The binder, a nanobody, covers a mostly helical surface on a nucleic acid binding transcriptional terminator from Helicobacter, where hydrophobic side chains lie among polar and charged ones.

Target sequence: MKKEKSVIVRFYSAKSIRMCITCKNRFLQSKLIRFKAGETKLSPYNGIGRSFYICNECLIKPKTVNHIKKYIKHNEDIKEQLKEITQIWQVSKK

Starting nanobody: QVQLVESGGGSVQAGGSLRLSCAASGTTSNIYPLGWFRQAPGKEREGVAALNAFIDTTYYADSVKGRFTVSLDNAKNTVYLQMNSLKPEDTALYYCAAARGIPRRILDPEEYTYWGQGTQVTVSA

In silico complex, binder last:
Amino acid sequence: MKKEKSVIVRFYSAKSIRMCITCKNRFLQSKLIRFKAGETKLSPYNGIGRSFYICNECLIKPKTVNHIKKYIKHNEDIKEQLKEITQIWQVSKK
Amino acid sequence: QVQLVESGGGSVQAGGSLRLSCAASGTTSNIYPLGWFRQAPGKEREGVAALNAFIDTTYYADSVKGRFTVSLDNAKNTVYLQMNSLKPEDTALYYCAAARGIPRRILDPEEYTYWGQGTQVTVSA
């Protein structure tokens, strides 16, 4: 019920820098989509264990599927799973 | 670089229809997410409709839902905006825009990098 807001927590999160696995460029974490590593299905990060990141420009690149294969177990549906996650991530409002 | 050329604007009576075209060309053959935006005199540019061909999904502003339809012709690299049941409030300069990647907020003009010069739509009462 009470607002849980820390200036330090929000400021720290907004400044986090991570690398896109495809282009290897560094971005603010807020500009990246975060995925769970080590699973057999490509999925959004769930807060537990290792993760990896893809920038919005690389989401549409065909070679990104090959880079994802380095972070998850064998999976034949990576392209379709990536599209599903992208659709949930994207919003129309605002 | 991506180049965008709008066409199809004009004058029409309220209740009429127009179809806008946005032809895309440039250094990439991939179609980025494309959006239609409009700006009336004295107002801020606003998102009207968008298409994300990567996930085959379309989006519409509430003010145009049911009246406007966005579509894609992959063979021509052209996105269309079919505008039906036009109202005087739809009068604006209409722009086509493309993003460099998948925008988080697909109807937000600040998410778009490449812009056409616009085509005027005028709807008289």
């Amino acid at each position: 019920m009470k607002k849980e807001k820390s200036v330090i927590v929000r400021f720290y999160s907004a400044k986090s820098i991570r690398m896109c696995i495809t282009c290897k460029n560094r971005f603010l974490q807020s500009k990246l989509i975060r995925f769970k590593a080590g699973e057999t299905k490509l999925s959004p990060y769930n807060g537990i264990g290792r993760s990896f990141y893809i920038c919005n420009e690389c989401l549409i690149k065909p070679k990104t599927v090959n880079h994802i294969k380095k972070y998850i177990k064998h999976n034949e549906d990576i392209k379709e799973q990536l599209k599903e996650i992208t659709q949930i991530w994207q919003v129309s409002k605002k | 670089q991506v180049q965008l050329v709008e066409s199809g604007g004009g004058s029409v009576q309220a209740g009429g229809s127009l179809r806008l075209s946005c032809a895309a060309s440039g250094t990439t053959s991939n179609i980025y997410p494309l959006g239609w935006f409009r700006q009336a005199p004295g107002k801020e540019r606003e998102g009207v409709a968008a298409l994300n061909a990567f996930i085959d999904t379309t989006y519409y502003a509430d003010s145009v839902k049911g009246r406007f339809t966005v579509s894609l012709d992959n063979a021509k690299n052209t996105v269309y905006l079919q505008m039906n049941s036009l109202k005087p409030e739809d009068t604006a300069l209409y722009y086509c825009a493309a993003a460099r990647g998948i925008p988080r907020r697909i109807l937000d003009p600040e998410e778009y990098t490449y812009w056409g010069q616009g085509t005027q739509v005028t709807v008289s009462a």

Numbering runs sequentially along each chain, not by an antibody scheme. All structures and effects come from computation, not experiment. Each variant is compared with the baseline, the best design so far.

## Variant 1

In CDR3, Ile102 touches target Asn56, Leu59, Ile60, Thr86 and Trp89, while Ile106 meets target Gln90, Val91 and Ser92. What does I102L+I106T do?

Prediction: The pair ranks higher and becomes the baseline. Leu102 adds target Gln90, and Thr106 retains only Gln90. Binder Pro33 and Phe54 gain contacts, so packing may improve, though neither change is isolated.

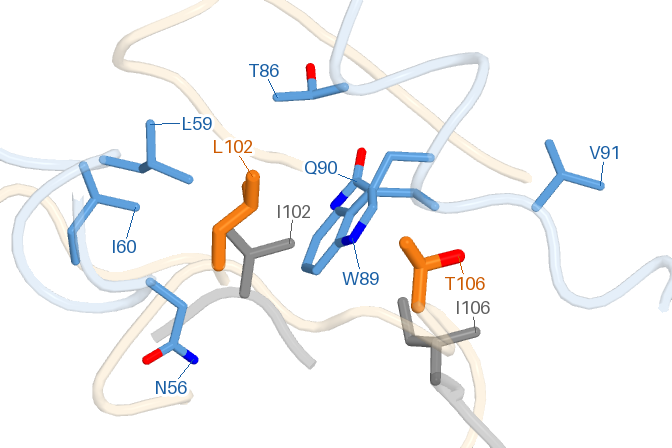
I102L+I106T (old side chains gray, new orange) with target Leu59, Ile60, Trp89 and Gln90 (blue). These views use one predicted model apiece and draw its polar contacts as dashes; some don't hold up in repeat predictions, and the text doesn't count them.

## Variant 2

Arg104 in CDR3 lies against target Trp89 and hydrogen-bonds to its backbone. How does R104W fare?

Prediction: It ranks lower and is dropped. Trp104 touches target Lys31, Trp89 and Lys93, but this packing apparently cannot replace arginine's hydrogen bond.

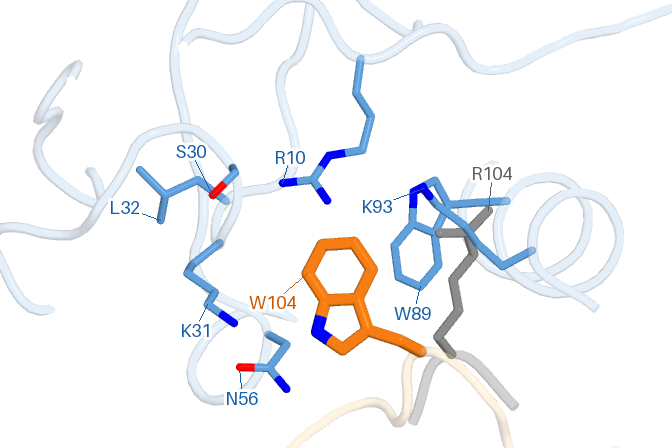
R104W with target Lys31, Trp89 and Lys93.

## Variant 3

Thr57 in CDR2 rests on target Lys83 and Gln87. What follows from T57R?

Prediction: Predicted binding is greatly reduced, and the baseline stays. No reliable pose emerges; a long, positive side chain may be crowded or repelled beside Lys83.

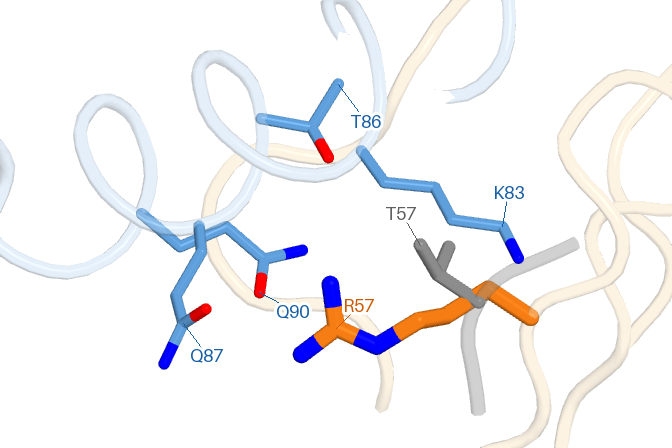
T57R with target Lys83 and Gln87.

## Variant 4

In CDR3, Arg100 forms a salt bridge with target Glu57, and Arg104 holds target Trp89. Where does R100K+R104V rank?

Prediction: It ranks lower, without a dependable pose, and is discarded. Lysine keeps the charge but alters its geometry, while valine's side chain cannot hydrogen-bond. Either could be responsible.

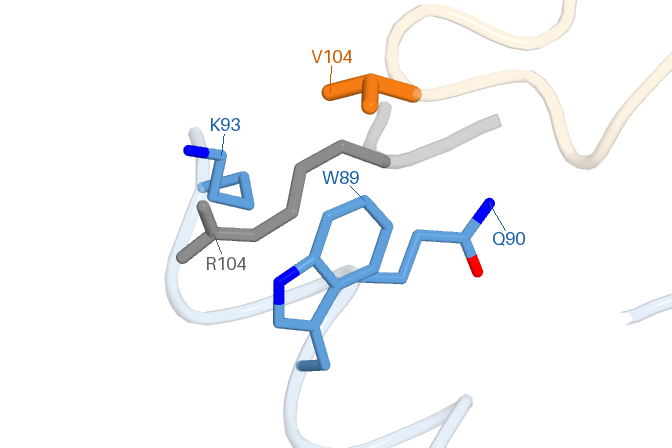
R104V with target Trp89, Gln90 and Lys93.

## Variant 5

The backbone of CDR3's Pro103 hydrogen-bonds to target Gln90. What is the effect of P103V?

Prediction: It is predicted to destabilize the complex strongly, so proline stays. The binder's placement becomes uncertain, perhaps because proline's ring holds the loop in shape.

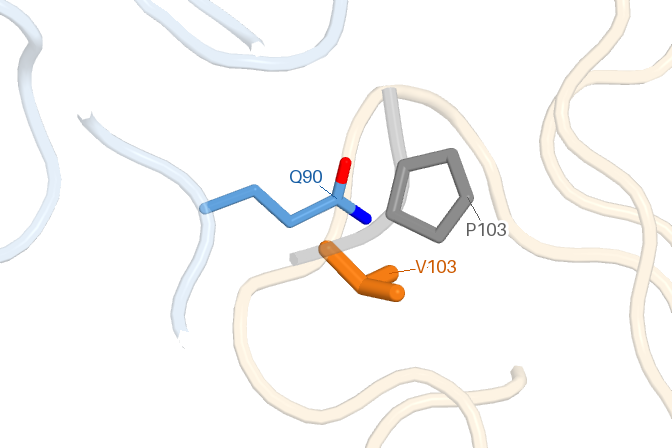
P103V with target Gln90.

## Variant 6

Tyr59 in CDR2 hydrogen-bonds to target Gln90, and Leu102 sits among target Leu59, Ile60, Thr86, Trp89 and Gln90. What does Y59F+L102I do?

Prediction: Predicted binding is improved, giving a new baseline. Phe59 loses the hydrogen bond but adds target Val91 and Ser92, Ile102 releases Trp89, and binder Ile55 gains target Gln87. Broader CDR2 packing may outweigh the losses.

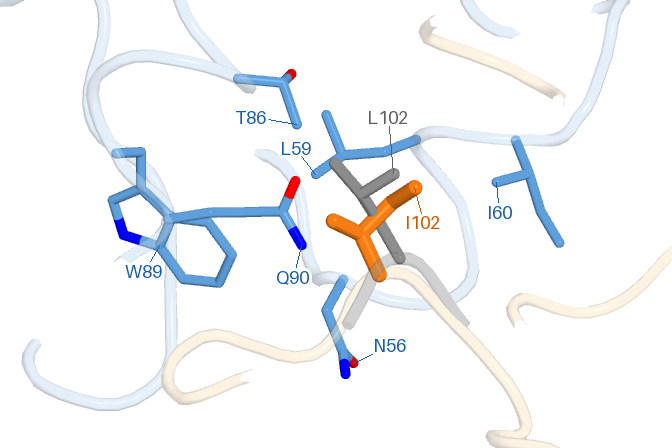
L102I with target Leu59, Ile60, Thr86 and Trp89.

## Variant 7

Phe54 in CDR2 covers target Leu59 and Ile60, whereas Asp108 in CDR3 has no lasting target contact. How does F54N+D108L compare?

Prediction: It ranks lower and is set aside. Asn54 only grazes Ile60, and Leu108 finds no steady partner. Removing an aromatic ring from a hydrophobic patch is the likelier cause.

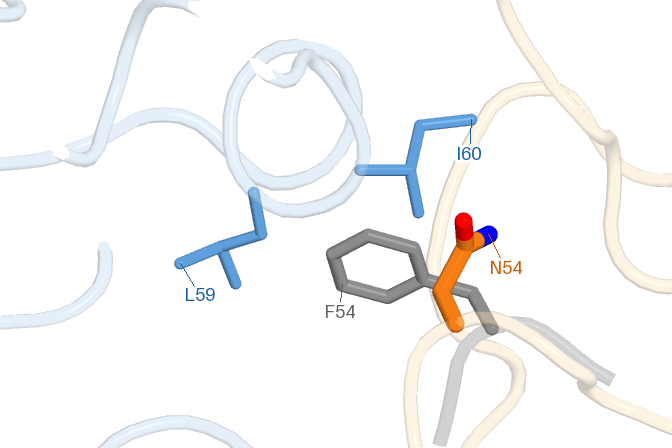
F54N with target Leu59 and Ile60.

## Variant 8

Binder Arg100 pairs with target Glu57, while binder Asp108 remains unengaged. What happens with R100D+D108W?

Prediction: The variant ranks far lower and is dropped. It has no trustworthy pose. Aspartate probably turns attraction to Glu57 into repulsion, although the bulky tryptophan may contribute.

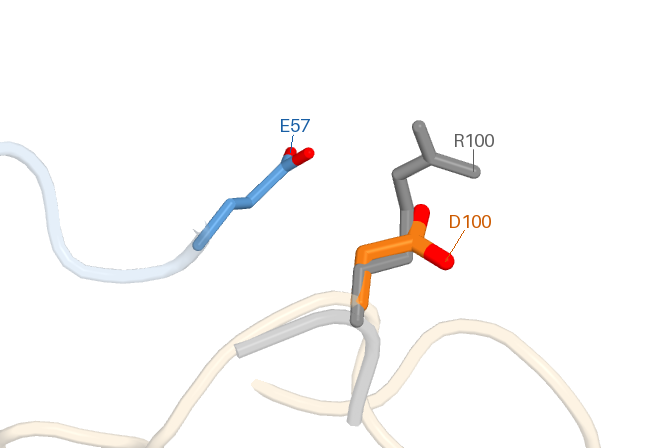
R100D, laid onto the baseline's pose, with target Glu57.

## Variant 9

In CDR3, Gly101 brushes target Asn56 and Glu57, and Leu107 meets target Ser92 through packing and a backbone hydrogen bond. What comes of G101E+L107A?

Prediction: Predicted binding is sharply reduced, leaving the baseline in place. The new contacts are uncertain. Glutamate may bring unwelcome bulk and charge near Glu57, and alanine offers less packing surface.

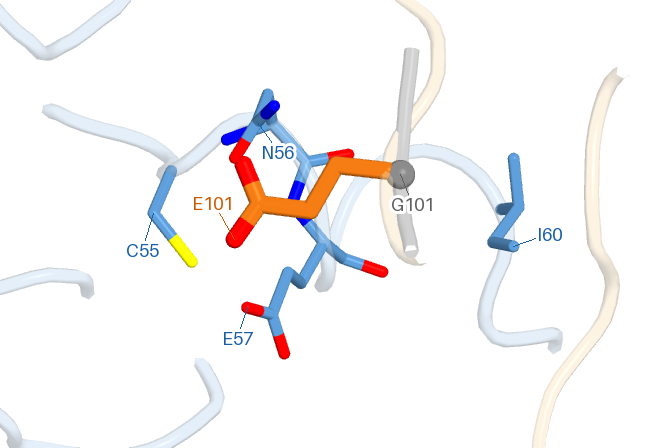
G101E, laid onto the baseline's pose, with target Asn56 and Glu57.

## Variant 10

Arg105 in CDR3 lies along target Val91, Lys93 and Lys94. How does R105M fare?

Prediction: It ranks far lower, with no convincing pose, so arginine stays. Methionine lacks arginine's polar tip, but the baseline's packing contacts do not explain so large a loss.

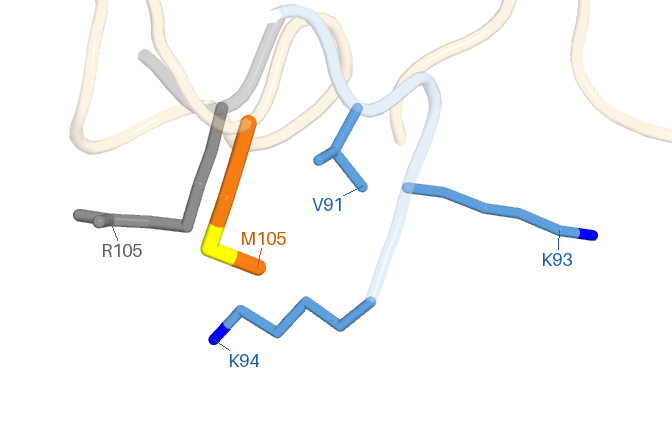
R105M with target Val91, Lys93 and Lys94.

## Variant 11

Asp56 in CDR2 skims target Lys83 and Gln87, and Ile102 contacts target Asn56, Leu59, Ile60, Thr86 and Gln90. What does D56H+I102L do?

Prediction: The pair is predicted to destabilize the complex greatly and is discarded. Its pose is unresolved. Leucine featured in an earlier baseline, so suspicion falls on removing the negative charge near Lys83.

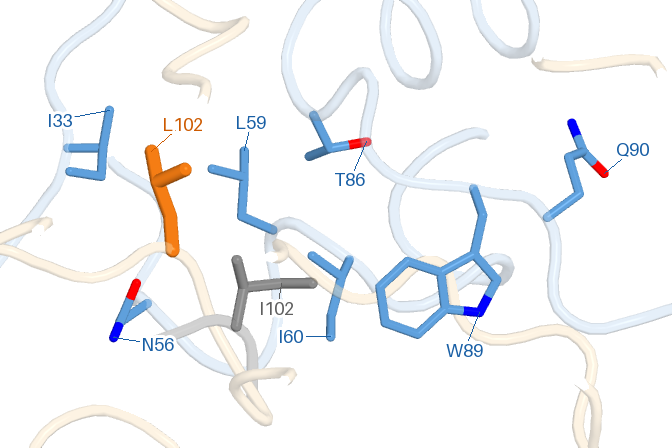
I102L with target Asn56, Leu59, Ile60 and Thr86.

## Variant 12

Binder Ile102 occupies that same patch, while Arg104 hydrogen-bonds to the backbone of target Trp89 and Val91. Where does I102F+R104G rank?

Prediction: It ranks far lower and is not kept. The binder cannot be placed reliably. The ring might crowd the patch, or glycine might cost contacts and loosen the loop.

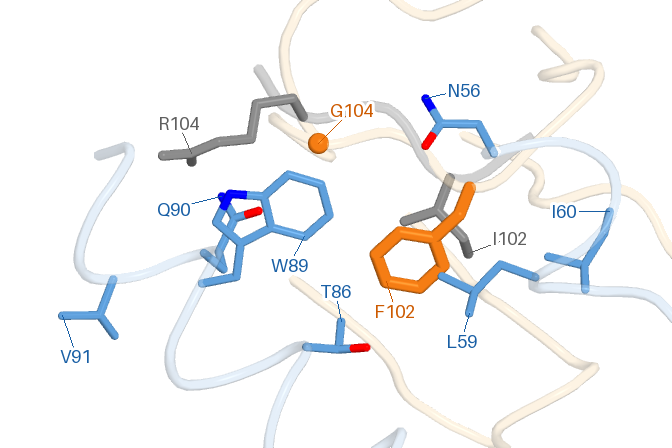
I102F+R104G with target Leu59, Ile60, Trp89 and Val91.

## Variant 13

Binder Ile102 presses against target Leu59, Ile60, Thr86 and Gln90. What does I102F do alone?

Prediction: It is predicted to stabilize the complex and becomes the baseline. The pose shifts, and Phe102 leaves Gln90 for target Leu82 and Trp89, keeping one backbone hydrogen bond with target Asn56. The ring probably fills this hydrophobic patch more fully. This also implicates R104G in the previous loss.

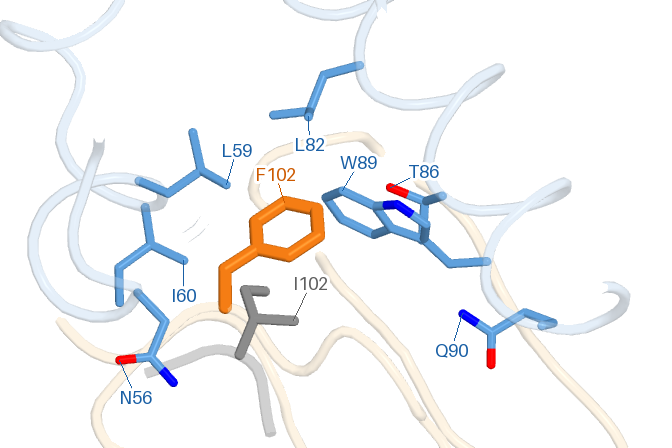
I102F with target Leu59, Ile60, Leu82 and Trp89.

## Variant 14

Asn30 in CDR1 lightly touches target Ile60, and Phe102 nestles among target Leu59, Ile60, Leu82, Thr86 and Trp89. What follows from N30W+F102Y?

Prediction: Predicted binding is greatly reduced, and the baseline holds. Without a credible pose, either a buried tyrosine hydroxyl or crowding by tryptophan remains a possible cause.

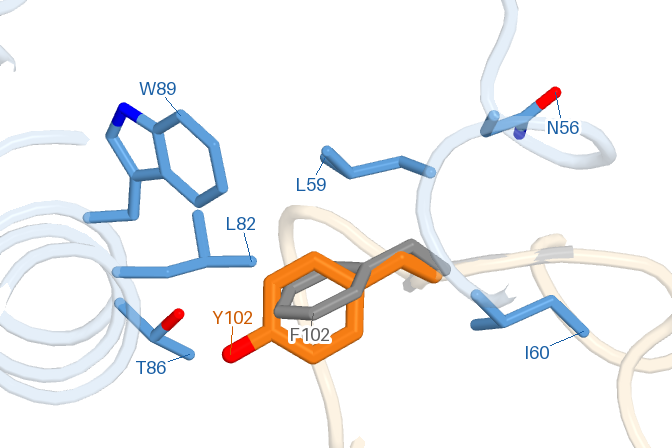
F102Y, laid onto the baseline's pose, with target Leu59, Leu82 and Trp89.

## Variant 15

In CDR2, Ile55 contacts target Leu82, Lys83 and Thr86, and Phe59 contacts target Thr86 and Gln90. How does I55Y+F59Y compare?

Prediction: Predicted binding is essentially unchanged, so the baseline stays. Tyr55 hydrogen-bonds with target Leu59 and Lys83, and Tyr59 with Gln90, but both lose Thr86. Polar gains may simply offset lost packing.

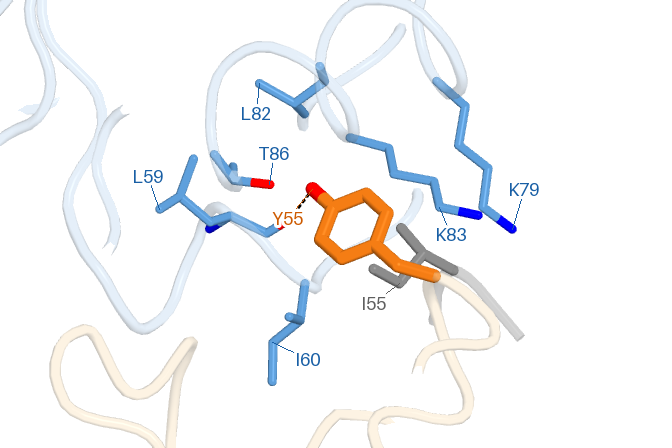
I55Y with target Leu59, Leu82, Lys83 and Thr86.

## Variant 16

Binder Phe59 and Thr106 both touch target Gln90, with Thr106 hydrogen-bonding through side chain and backbone. What does F59Y+T106I do?

Prediction: It ranks far lower and is dropped. Tyr59 gains a hydrogen bond to Gln90, while Ile106 loses both of threonine's and bonds to the backbone of target Val91. Since F59Y is tolerated alongside I55Y, losing threonine seems the likelier cause.

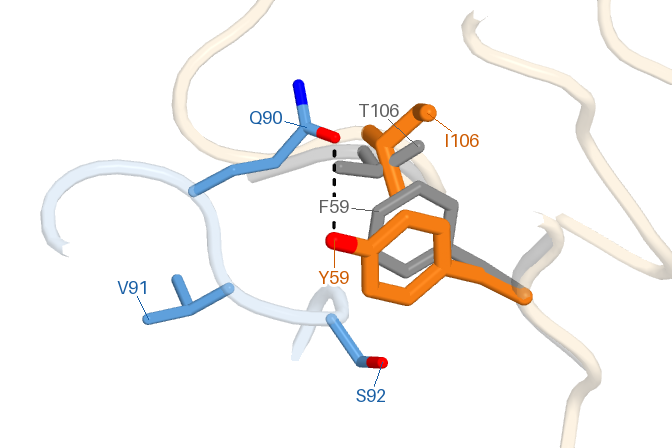
F59Y+T106I, with the baseline laid onto the new pose, beside target Gln90, Val91 and Ser92.

## What the predictions favor

The best design is variant 13, which carries Y59F+I102F+I106T. It ranks far higher than the start, and its modelled interface is moderately confident.

Final sequence: QVQLVESGGGSVQAGGSLRLSCAASGTTSNIYPLGWFRQAPGKEREGVAALNAFIDTTFYADSVKGRFTVSLDNAKNTVYLQMNSLKPEDTALYYCAAARGFPRRTLDPEEYTYWGQGTQVTVSA

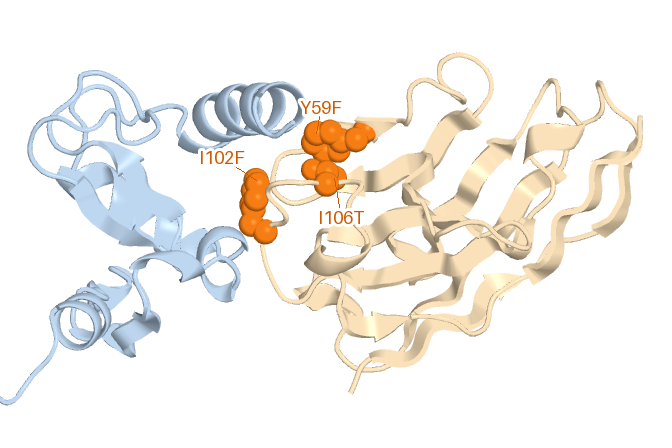
The final complex, target pale blue and binder pale orange, with side chains that differ from the start as orange spheres.

The predictions favor a hydrophobic center: binder Phe102 against target Leu59, Ile60, Leu82 and Trp89, flanked by binder Phe54, Ile55 and Phe59. Tyrosines at 55 and 59 together do about as well. Around this center they favor Arg100 for target Glu57, Arg104 for target Trp89, Arg105 near target Lys93, and a small hydrogen-bonding threonine at 106 for target Gln90.

They also favor keeping binder Pro103 and avoiding arginine at 57. Less certainly, because these changes come in pairs, they disfavor acidic residues at binder positions 100 and 101, asparagine at 54, histidine at 56 and tyrosine at 102.